Side-chain replacements in a minibinder for a PemK/MazF family toxin

The starting design is a 92-residue minibinder that lays its beta strands against a PemK/MazF family toxin from a type II toxin-antitoxin system. All the structures and binding effects described here are computed predictions rather than measurements.

Target sequence: MGTAVNRGEIWLAHVGKKRRPVLILTRSEVLEVRDLVTVAEVTTSIRGLTVEVKIDHVVVGLDSPSVINCDGLHTVTQASLTGPIGRASEDVMREVCSAINQAVGC

Starting design: SLIEGYLNVSAENKKISVEVVEELEKLGEKEGINVDVSEYAKGKVYKKDKKLLKDLKNPRIFVKGKFKSEKQLKEFVEKLKKKGAIVYAQIN

Predicted structure:
Amino acid sequence: MGTAVNRGEIWLAHVGKKRRPVLILTRSEVLEVRDLVTVAEVTTSIRGLTVEVKIDHVVVGLDSPSVINCDGLHTVTQASLTGPIGRASEDVMREVCSAINQAVGC
Amino acid sequence: SLIEGYLNVSAENKKISVEVVEELEKLGEKEGINVDVSEYAKGKVYKKDKKLLKDLKNPRIFVKGKFKSEKQLKEFVEKLKKKGAIVYAQIN
Repeated sequence: MGTAVNRGEIWLAHVGKKRRPVLILTRSEVLEVRDLVTVAEVTTSIRGLTVEVKIDHVVVGLDSPSVINCDGLHTVTQASLTGPIGRASEDVMREVCSAINQAVGC
Repeated sequence: SLIEGYLNVSAENKKISVEVVEELEKLGEKEGINVDVSEYAKGKVYKKDKKLLKDLKNPRIFVKGKFKSEKQLKEFVEKLKKKGAIVYAQIN
């Protein structure tokens, strides 16, 4: 019935007052034993910041040009996730890791 | 053992979306391959509901499946392309 949640996938999560796409950051093997998942927001509100990682919205199944907002990190339960709806490439995941380091001052 | 394949399919029209889902169902039945098909629209995920797929304006299909080999995955992608689909494929 339910599909396992894996790192690099894009799911829907209720963040704040609305449901939005999120990128799964937590390592897949940890999700087998952990309820909480760290995610990054995916948004059409593009500001051109270095902590925003561009994605090809068509390739990841989204309707509009989007970025992964690495300043928008959240912890949610796996039960709050609906999907998956897409998957980021390995190149995008490398860029995300770099952007997260910048966003958190590492 | 099995490899994970991820497909994002751009459908030119609803008929192609239905045909893609039908081909995925046939593959799963014939080969015993677990293929999870969903489409995102209007803030919802639709799974293997061919009636709802016909109602979507801009069908987009995400496939997460386990395949016997990279060759099997590539052959399946070519079948979809021959039906008129645009396919973006990734393996783990």

The binder's Phe62 rests on the target's Pro84, Ile85 and Gly86. Around it, binder Tyr40 meets target Leu12 and Ile85, binder Tyr6 lies against target Arg87, and binder Asn8 and Tyr88 touch target Val59. The binder's Arg60 and Lys64 form salt bridges with the target's Asp63 and Glu9, respectively. Each candidate is made from, and compared with, the best design so far, called the working design.

What does Tyr6→Gln do in the binder's first strand? It is predicted to diminish binding greatly and is set aside. Tyrosine offers a flat ring to target Arg87, a common partner for arginine's planar charged group. Glutamine has no ring, which may explain the loss, though the candidate cannot be placed reliably on the target.

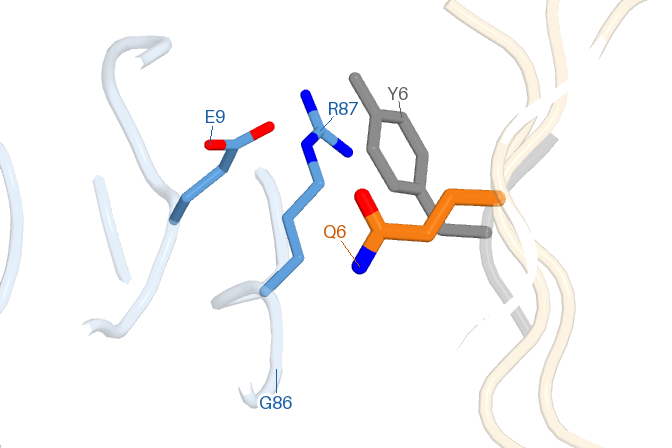
Tyr6→Gln is overlaid on the earlier pose near target Glu9 and Arg87, with the old side chain gray, the new one orange and target residues blue. The close-ups each come from a single predicted structure, whose polar contacts are dashed; the text goes by what most predictions agree on, which may be fewer bonds.

How does Tyr40→Ile/Tyr88→Arg, in the second and fifth strands, fare? This candidate is expected to be a weaker binder and is dropped. Tyr40 covers target Leu12 and Ile85, while Tyr88 covers target Val59. A smaller side chain and a charged one may suit these nonpolar spots less well, but the new arrangement is uncertain.

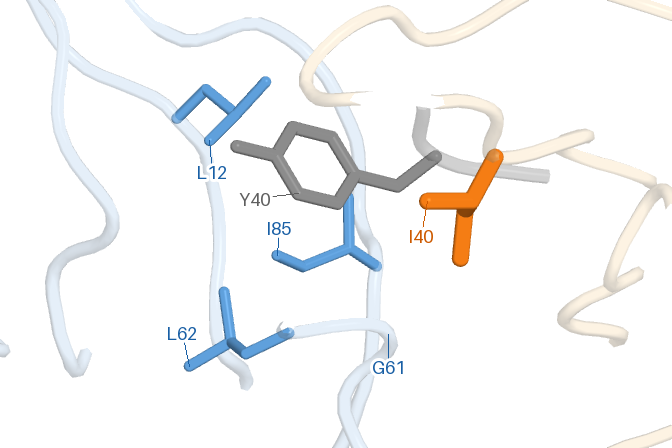
Tyr40→Ile is shown with target Leu12, Leu62 and Ile85.

What about Glu12→Lys/Glu22→Lys/Asp49→Tyr, in the binder's loops and first helix? The combination is computed to be unfavorable, so the starting design stays. None of the original residues touches the target steadily, and no dependable pose emerges afterward. The binder's net charge shifts in the positive direction, but contacts do not explain the result.

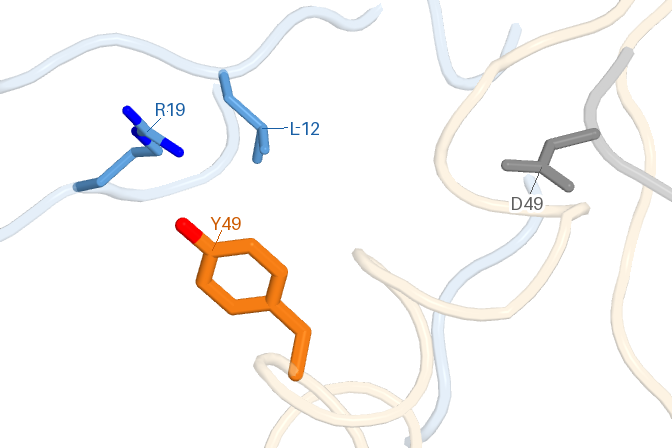
Asp49→Tyr is overlaid on the earlier pose near target Leu12 and Arg19.

What follows from Asn8→His/Arg60→Glu/Phe62→Asn, in the first and fourth strands? It is expected to reduce affinity sharply and is discarded. The original residues meet target Val59 and Val60, Asp63, and Pro84 through Gly86, respectively. The new pose is unresolved, but glutamate would plausibly repel Asp63, and asparagine lacks phenylalanine's broad nonpolar face.

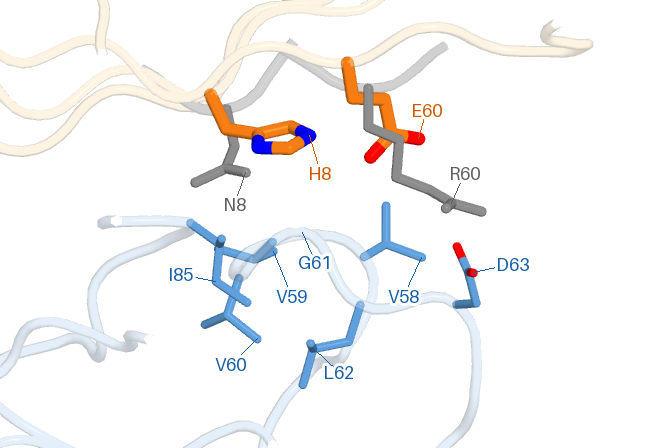
Asn8→His/Arg60→Glu is overlaid on the earlier pose beside target Val59, Val60 and Asp63.

How does Arg60→Lys/Phe62→Ile, in the fourth strand, compare? It is expected to be a much weaker binder and is not kept. A positive charge remains available for target Asp63 and a nonpolar group for target Pro84 through Gly86, yet no convincing pose results. Shape and reach may therefore matter at one or both positions.

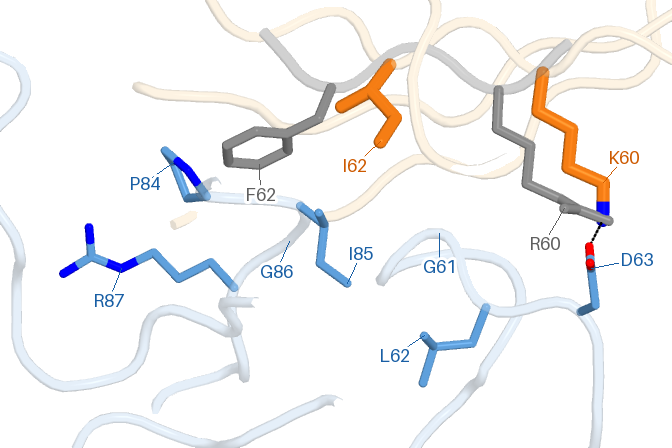
Arg60→Lys/Phe62→Ile appears with target Asp63 and Pro84 through Arg87.

And Phe62→His on its own? This replacement is computed to be highly unfavorable, and phenylalanine stays. Histidine is aromatic too, but smaller and more polar, and the candidate finds no clear seat on the target. The surface from target Pro84 to Gly86 seems to need a fully nonpolar ring.

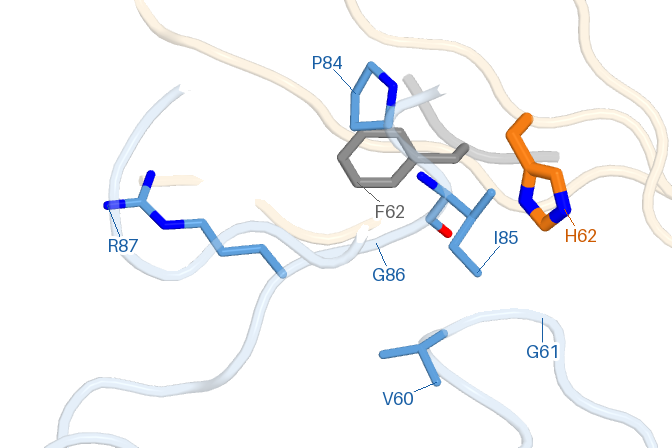
Phe62→His is shown beside target Pro84, Ile85 and Gly86.

What comes of Phe62→Ile/Lys64→Glu? The pair is predicted to diminish binding severely and is rejected. Besides removing the ring, it reverses the charge of a lysine that pairs with target Glu9 and hydrogen-bonds to the backbone of target Ala4. Repulsion from Glu9 is plausible, although the pose is uncertain and the effects cannot be separated.

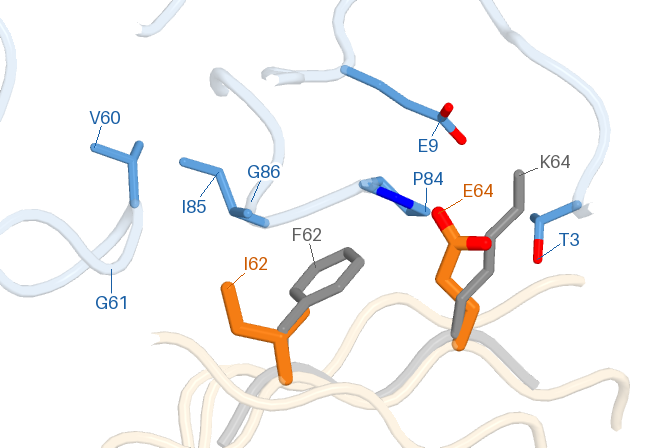
Phe62→Ile/Lys64→Glu is overlaid on the earlier pose near target Glu9, Pro84 and Ile85.

What does Tyr40→Ile do alone? It is expected to reduce affinity, so tyrosine remains. There is no trustworthy pose, but the shorter, branched isoleucine probably cannot span target Leu12 and Ile85 as the ring does. This replacement could account for the earlier result with Tyr88→Arg.

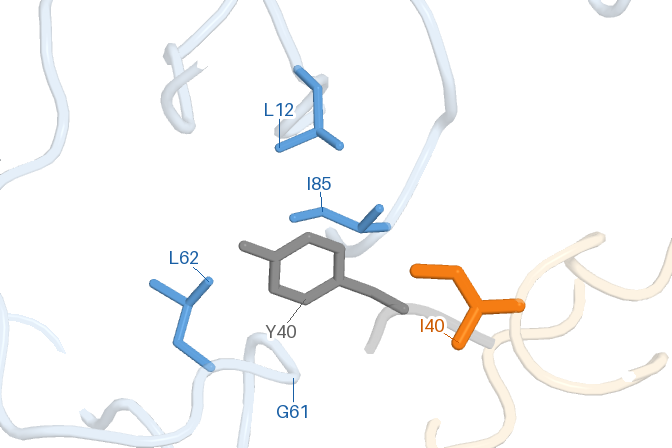
Tyr40→Ile is overlaid on the earlier pose beside target Leu12 and Ile85.

How does Lys64→Arg fare in the fourth strand? It is predicted to boost binding, and the candidate becomes the working design. Arginine keeps the salt bridge to target Glu9 and the hydrogen bond to the backbone of target Ala4, and also presses against Glu9 and target Pro84. Its longer side chain and flat tip apparently fill the site better while supplying the same charge.

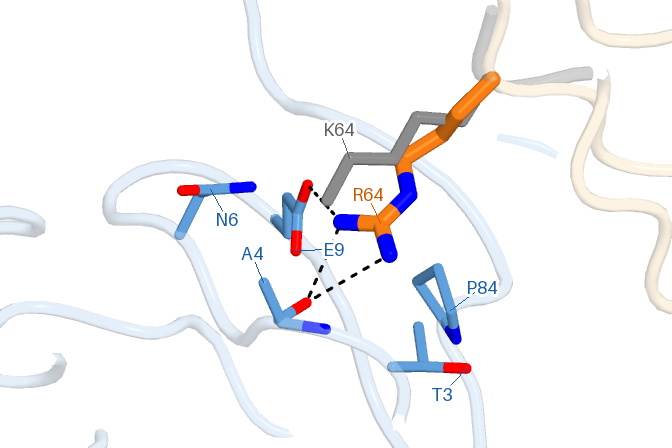
Lys64→Arg appears among target Ala4, Glu9 and Pro84.

What happens with Ser38→Tyr/Lys44→Gln/Phe62→Gln, spread across the strands? A much weaker binder is expected, and the working design is unchanged. Ser38 hydrogen-bonds to the backbone of target Pro84, Lys44 grazes target Leu12 and Arg19, and Phe62 covers target Pro84 through Arg87. The candidate has no reliable placement. Losing the ring may be enough to explain this, though a bulky Tyr38 could also crowd the interface.

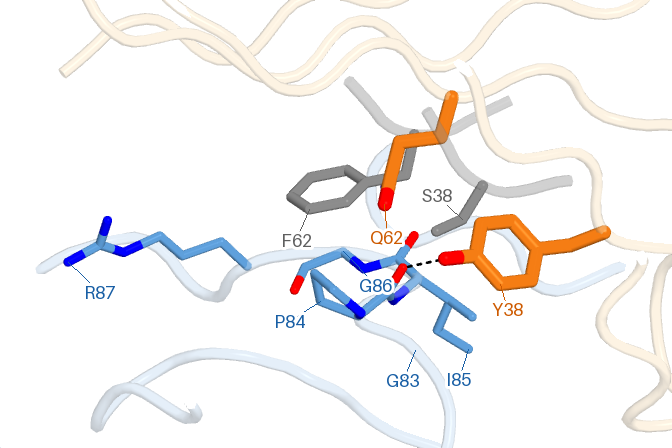
Ser38→Tyr/Phe62→Gln is shown along target Gly83 through Arg87.

What do the loop replacements Gly43→Glu/Asn92→Ser bring? They are computed to be unfavorable and are left behind. The backbone hydrogen bond from Gly43 to target Arg19 disappears, and the shorter Ser92 only brushes target Arg87, to which asparagine hydrogen-bonds. Binder Asn8 and Val45 also lose contacts, suggesting a wider shift in the fit.

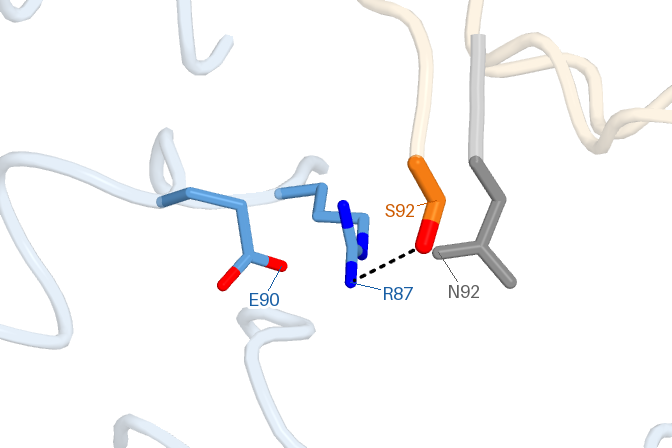
Asn92→Ser appears near target Arg87 and Glu90.

How about Val18→Leu/Tyr88→Glu, in the first helix and fifth strand? This pair is expected to reduce affinity and is not adopted. Position 18 has no steady contact in either form. Tyr88 lies on target Val58 and Val59, whereas glutamate loses that contact, probably because a charge suits the nonpolar patch poorly. The hydrogen bond from binder Asn8 to the backbone of target Ile85 also goes.

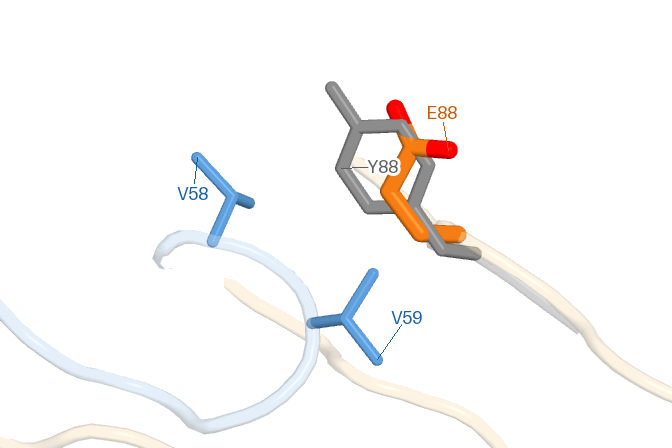
Tyr88→Glu is shown with target Val58 and Val59.

What is the effect of Val9→Ile/Asn34→Glu/Leu52→Ala, in the first strand, a loop and the second helix? The candidate is expected to be a stronger binder, and all three replacements carry forward. None of these positions contacts the target steadily, before or after. Binder Lys47 regains a hydrogen bond to the backbone of target Gly83 while binder Asn8 loses its bond to target Ile85, an exchange that does not clearly explain the gain.

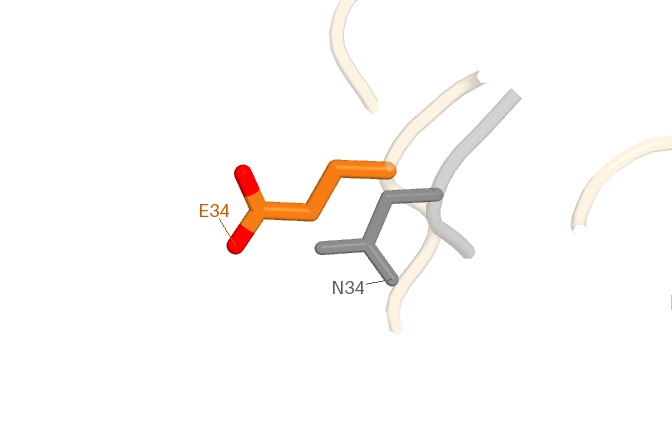
Asn34→Glu is shown with no target residue close enough to draw.

Where does Lys44→His/Phe62→Tyr/Arg64→Leu lead? It is computed to be strongly unfavorable and is discarded. Lys44 only skims target Leu12, but Arg64 makes polar bonds to target Glu9 and Ala4 that leucine cannot reproduce. Tyrosine also adds a hydroxyl to the ring covering target Pro84 through Arg87. Either change could be costly, and no settled pose helps to divide the blame.

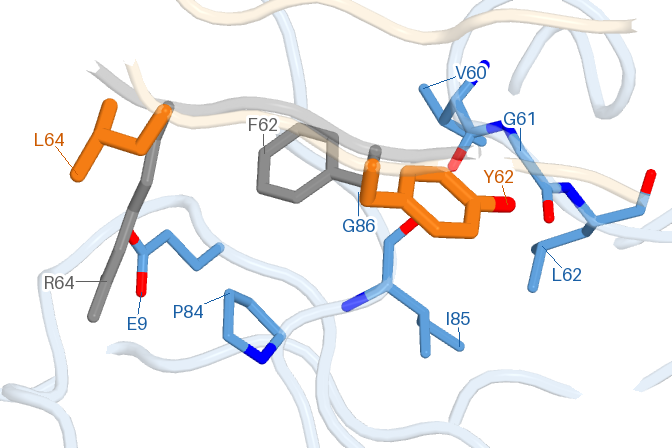
Phe62→Tyr/Arg64→Leu is overlaid on the earlier pose near target Glu9, Pro84 and Ile85.

What about Glu4→Met/Glu39→Phe, in the first and second strands? Together they are expected to enhance affinity, and both join the working design. Neither position has a steady target contact before or after. Elsewhere, binder Asn8 recovers its hydrogen bond to the backbone of target Ile85, and binder Asp36 settles against target Gly2, so the benefit may be indirect.

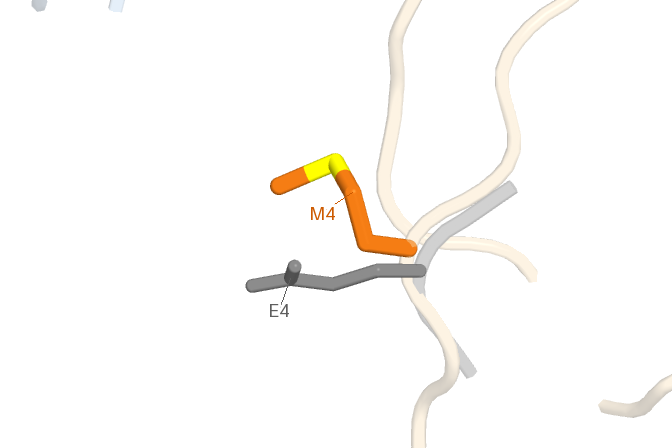
Glu4→Met appears with no target residue within drawing distance.

How does Gly28→Ala/Leu53→Glu, in the binder's helices, compare? It is predicted to boost binding and is kept. Neither site engages the target, but binder Met4 now rests against target Met1. Alanine generally suits a helix better than glycine, so a steadier fold is one possible reason, although neither replacement is tested alone.

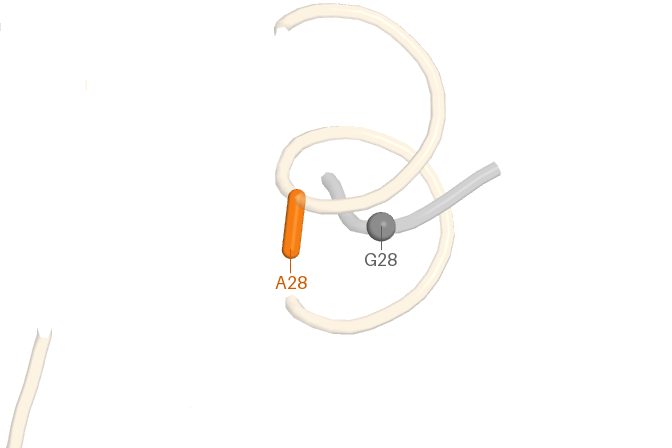
Gly28→Ala is shown without target residues, none being near enough to draw.

What results from Met4→Val/Glu34→Ile? Affinity is expected to fall, so the working design stands. In that design, both Met4 and the loop residue Glu34 lie against target Met1. Valine loses the contact and isoleucine keeps only a glancing one, suggesting that longer, more flexible side chains reach the target's N-terminus better.

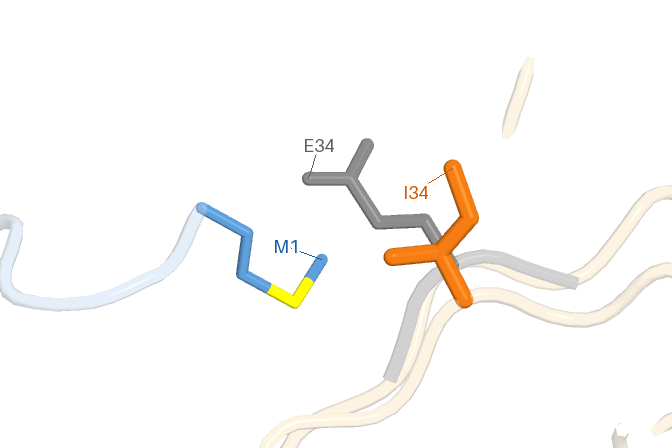
Glu34→Ile appears beside target Met1.

What does Val45→Met/Phe62→Ala do in the third and fourth strands? It is predicted to diminish binding greatly and is dropped. Methionine keeps valine's contacts with target Leu12 and Gly83 and adds Thr82 and Ile85, but alanine retains only target Ile85 from the ring's footprint. Binder Met4, Glu34 and Asp36 also let go of target Met1. The added contacts, including others from binder Asn8 and Gln90, apparently cannot offset these losses.

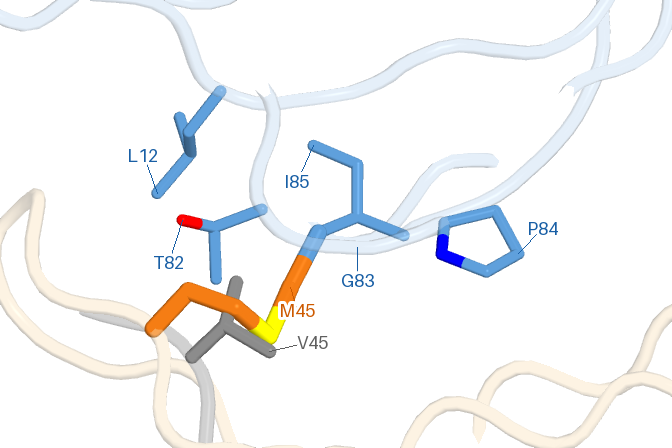
Val45→Met is shown among target Leu12, Thr82, Gly83 and Ile85.

How does Ala28→Gly/Glu34→Asn/Val45→Thr fare? It is expected to be a far weaker binder and is set aside. Threonine keeps valine's contacts and adds hydrogen bonds to target Thr82 and the backbone of target Gly83, while binder positions 4 and 34 lose touch with target Met1. That loss, a more flexible helix or the cost of burying a hydroxyl might contribute, but no cause is isolated.

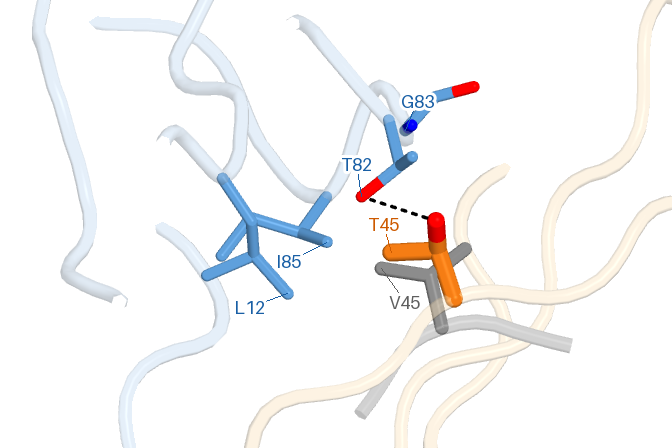
Val45→Thr appears with target Leu12, Thr82 and Gly83.

The best design overall carries Glu4→Met/Val9→Ile/Gly28→Ala/Asn34→Glu/Glu39→Phe/Leu52→Ala/Leu53→Glu/Lys64→Arg. It is expected to be a much stronger binder than the starting design, and its interface is modelled with confidence.

Final design: SLIMGYLNISAENKKISVEVVEELEKLAEKEGIEVDVSFYAKGKVYKKDKKAEKDLKNPRIFVRGKFKSEKQLKEFVEKLKKKGAIVYAQIN

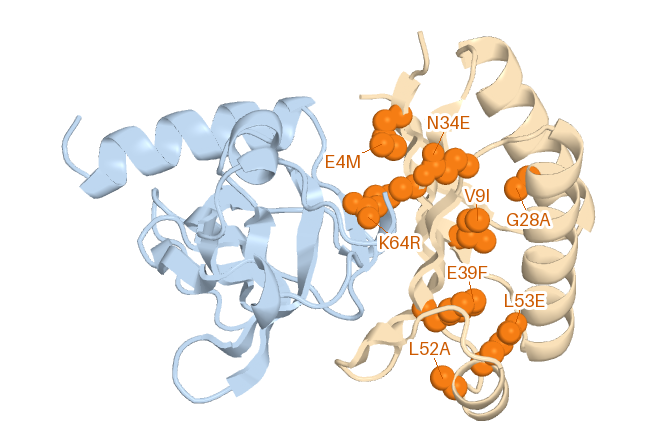
The final complex shows the target in pale blue and the binder in pale orange, with side chains that differ from the start as orange spheres.

The predictions favor a binder that presents aromatic rings from its strands. Phe62 belongs over target Pro84 through Arg87: every candidate lacking it is computed to bind much more weakly, though only histidine is tested alone. Tyrosine is preferred at binder position 6, against target Arg87 and Glu9, and at position 40, over target Leu12 and Ile85. Tyr88 on target Val58 and Val59 also looks useful, on evidence from combined replacements.

Around these rings, the predictions favor arginine at binder position 64, pairing with target Glu9 and bonding to the target's N-terminal backbone. The best model also keeps binder Arg60 opposite target Asp63, binder Ser38 and Lys47 bonded to the target's backbone, and binder Met4 and Glu34 against target Met1. Replacements outside the interface can help too, though here they do so only in groups. The predictions argue against shrinking the rings or making them more polar, placing acidic residues opposite target Glu9 or Asp63, putting charges on the target's valine patch, and assuming that added contacts will repay those lost elsewhere.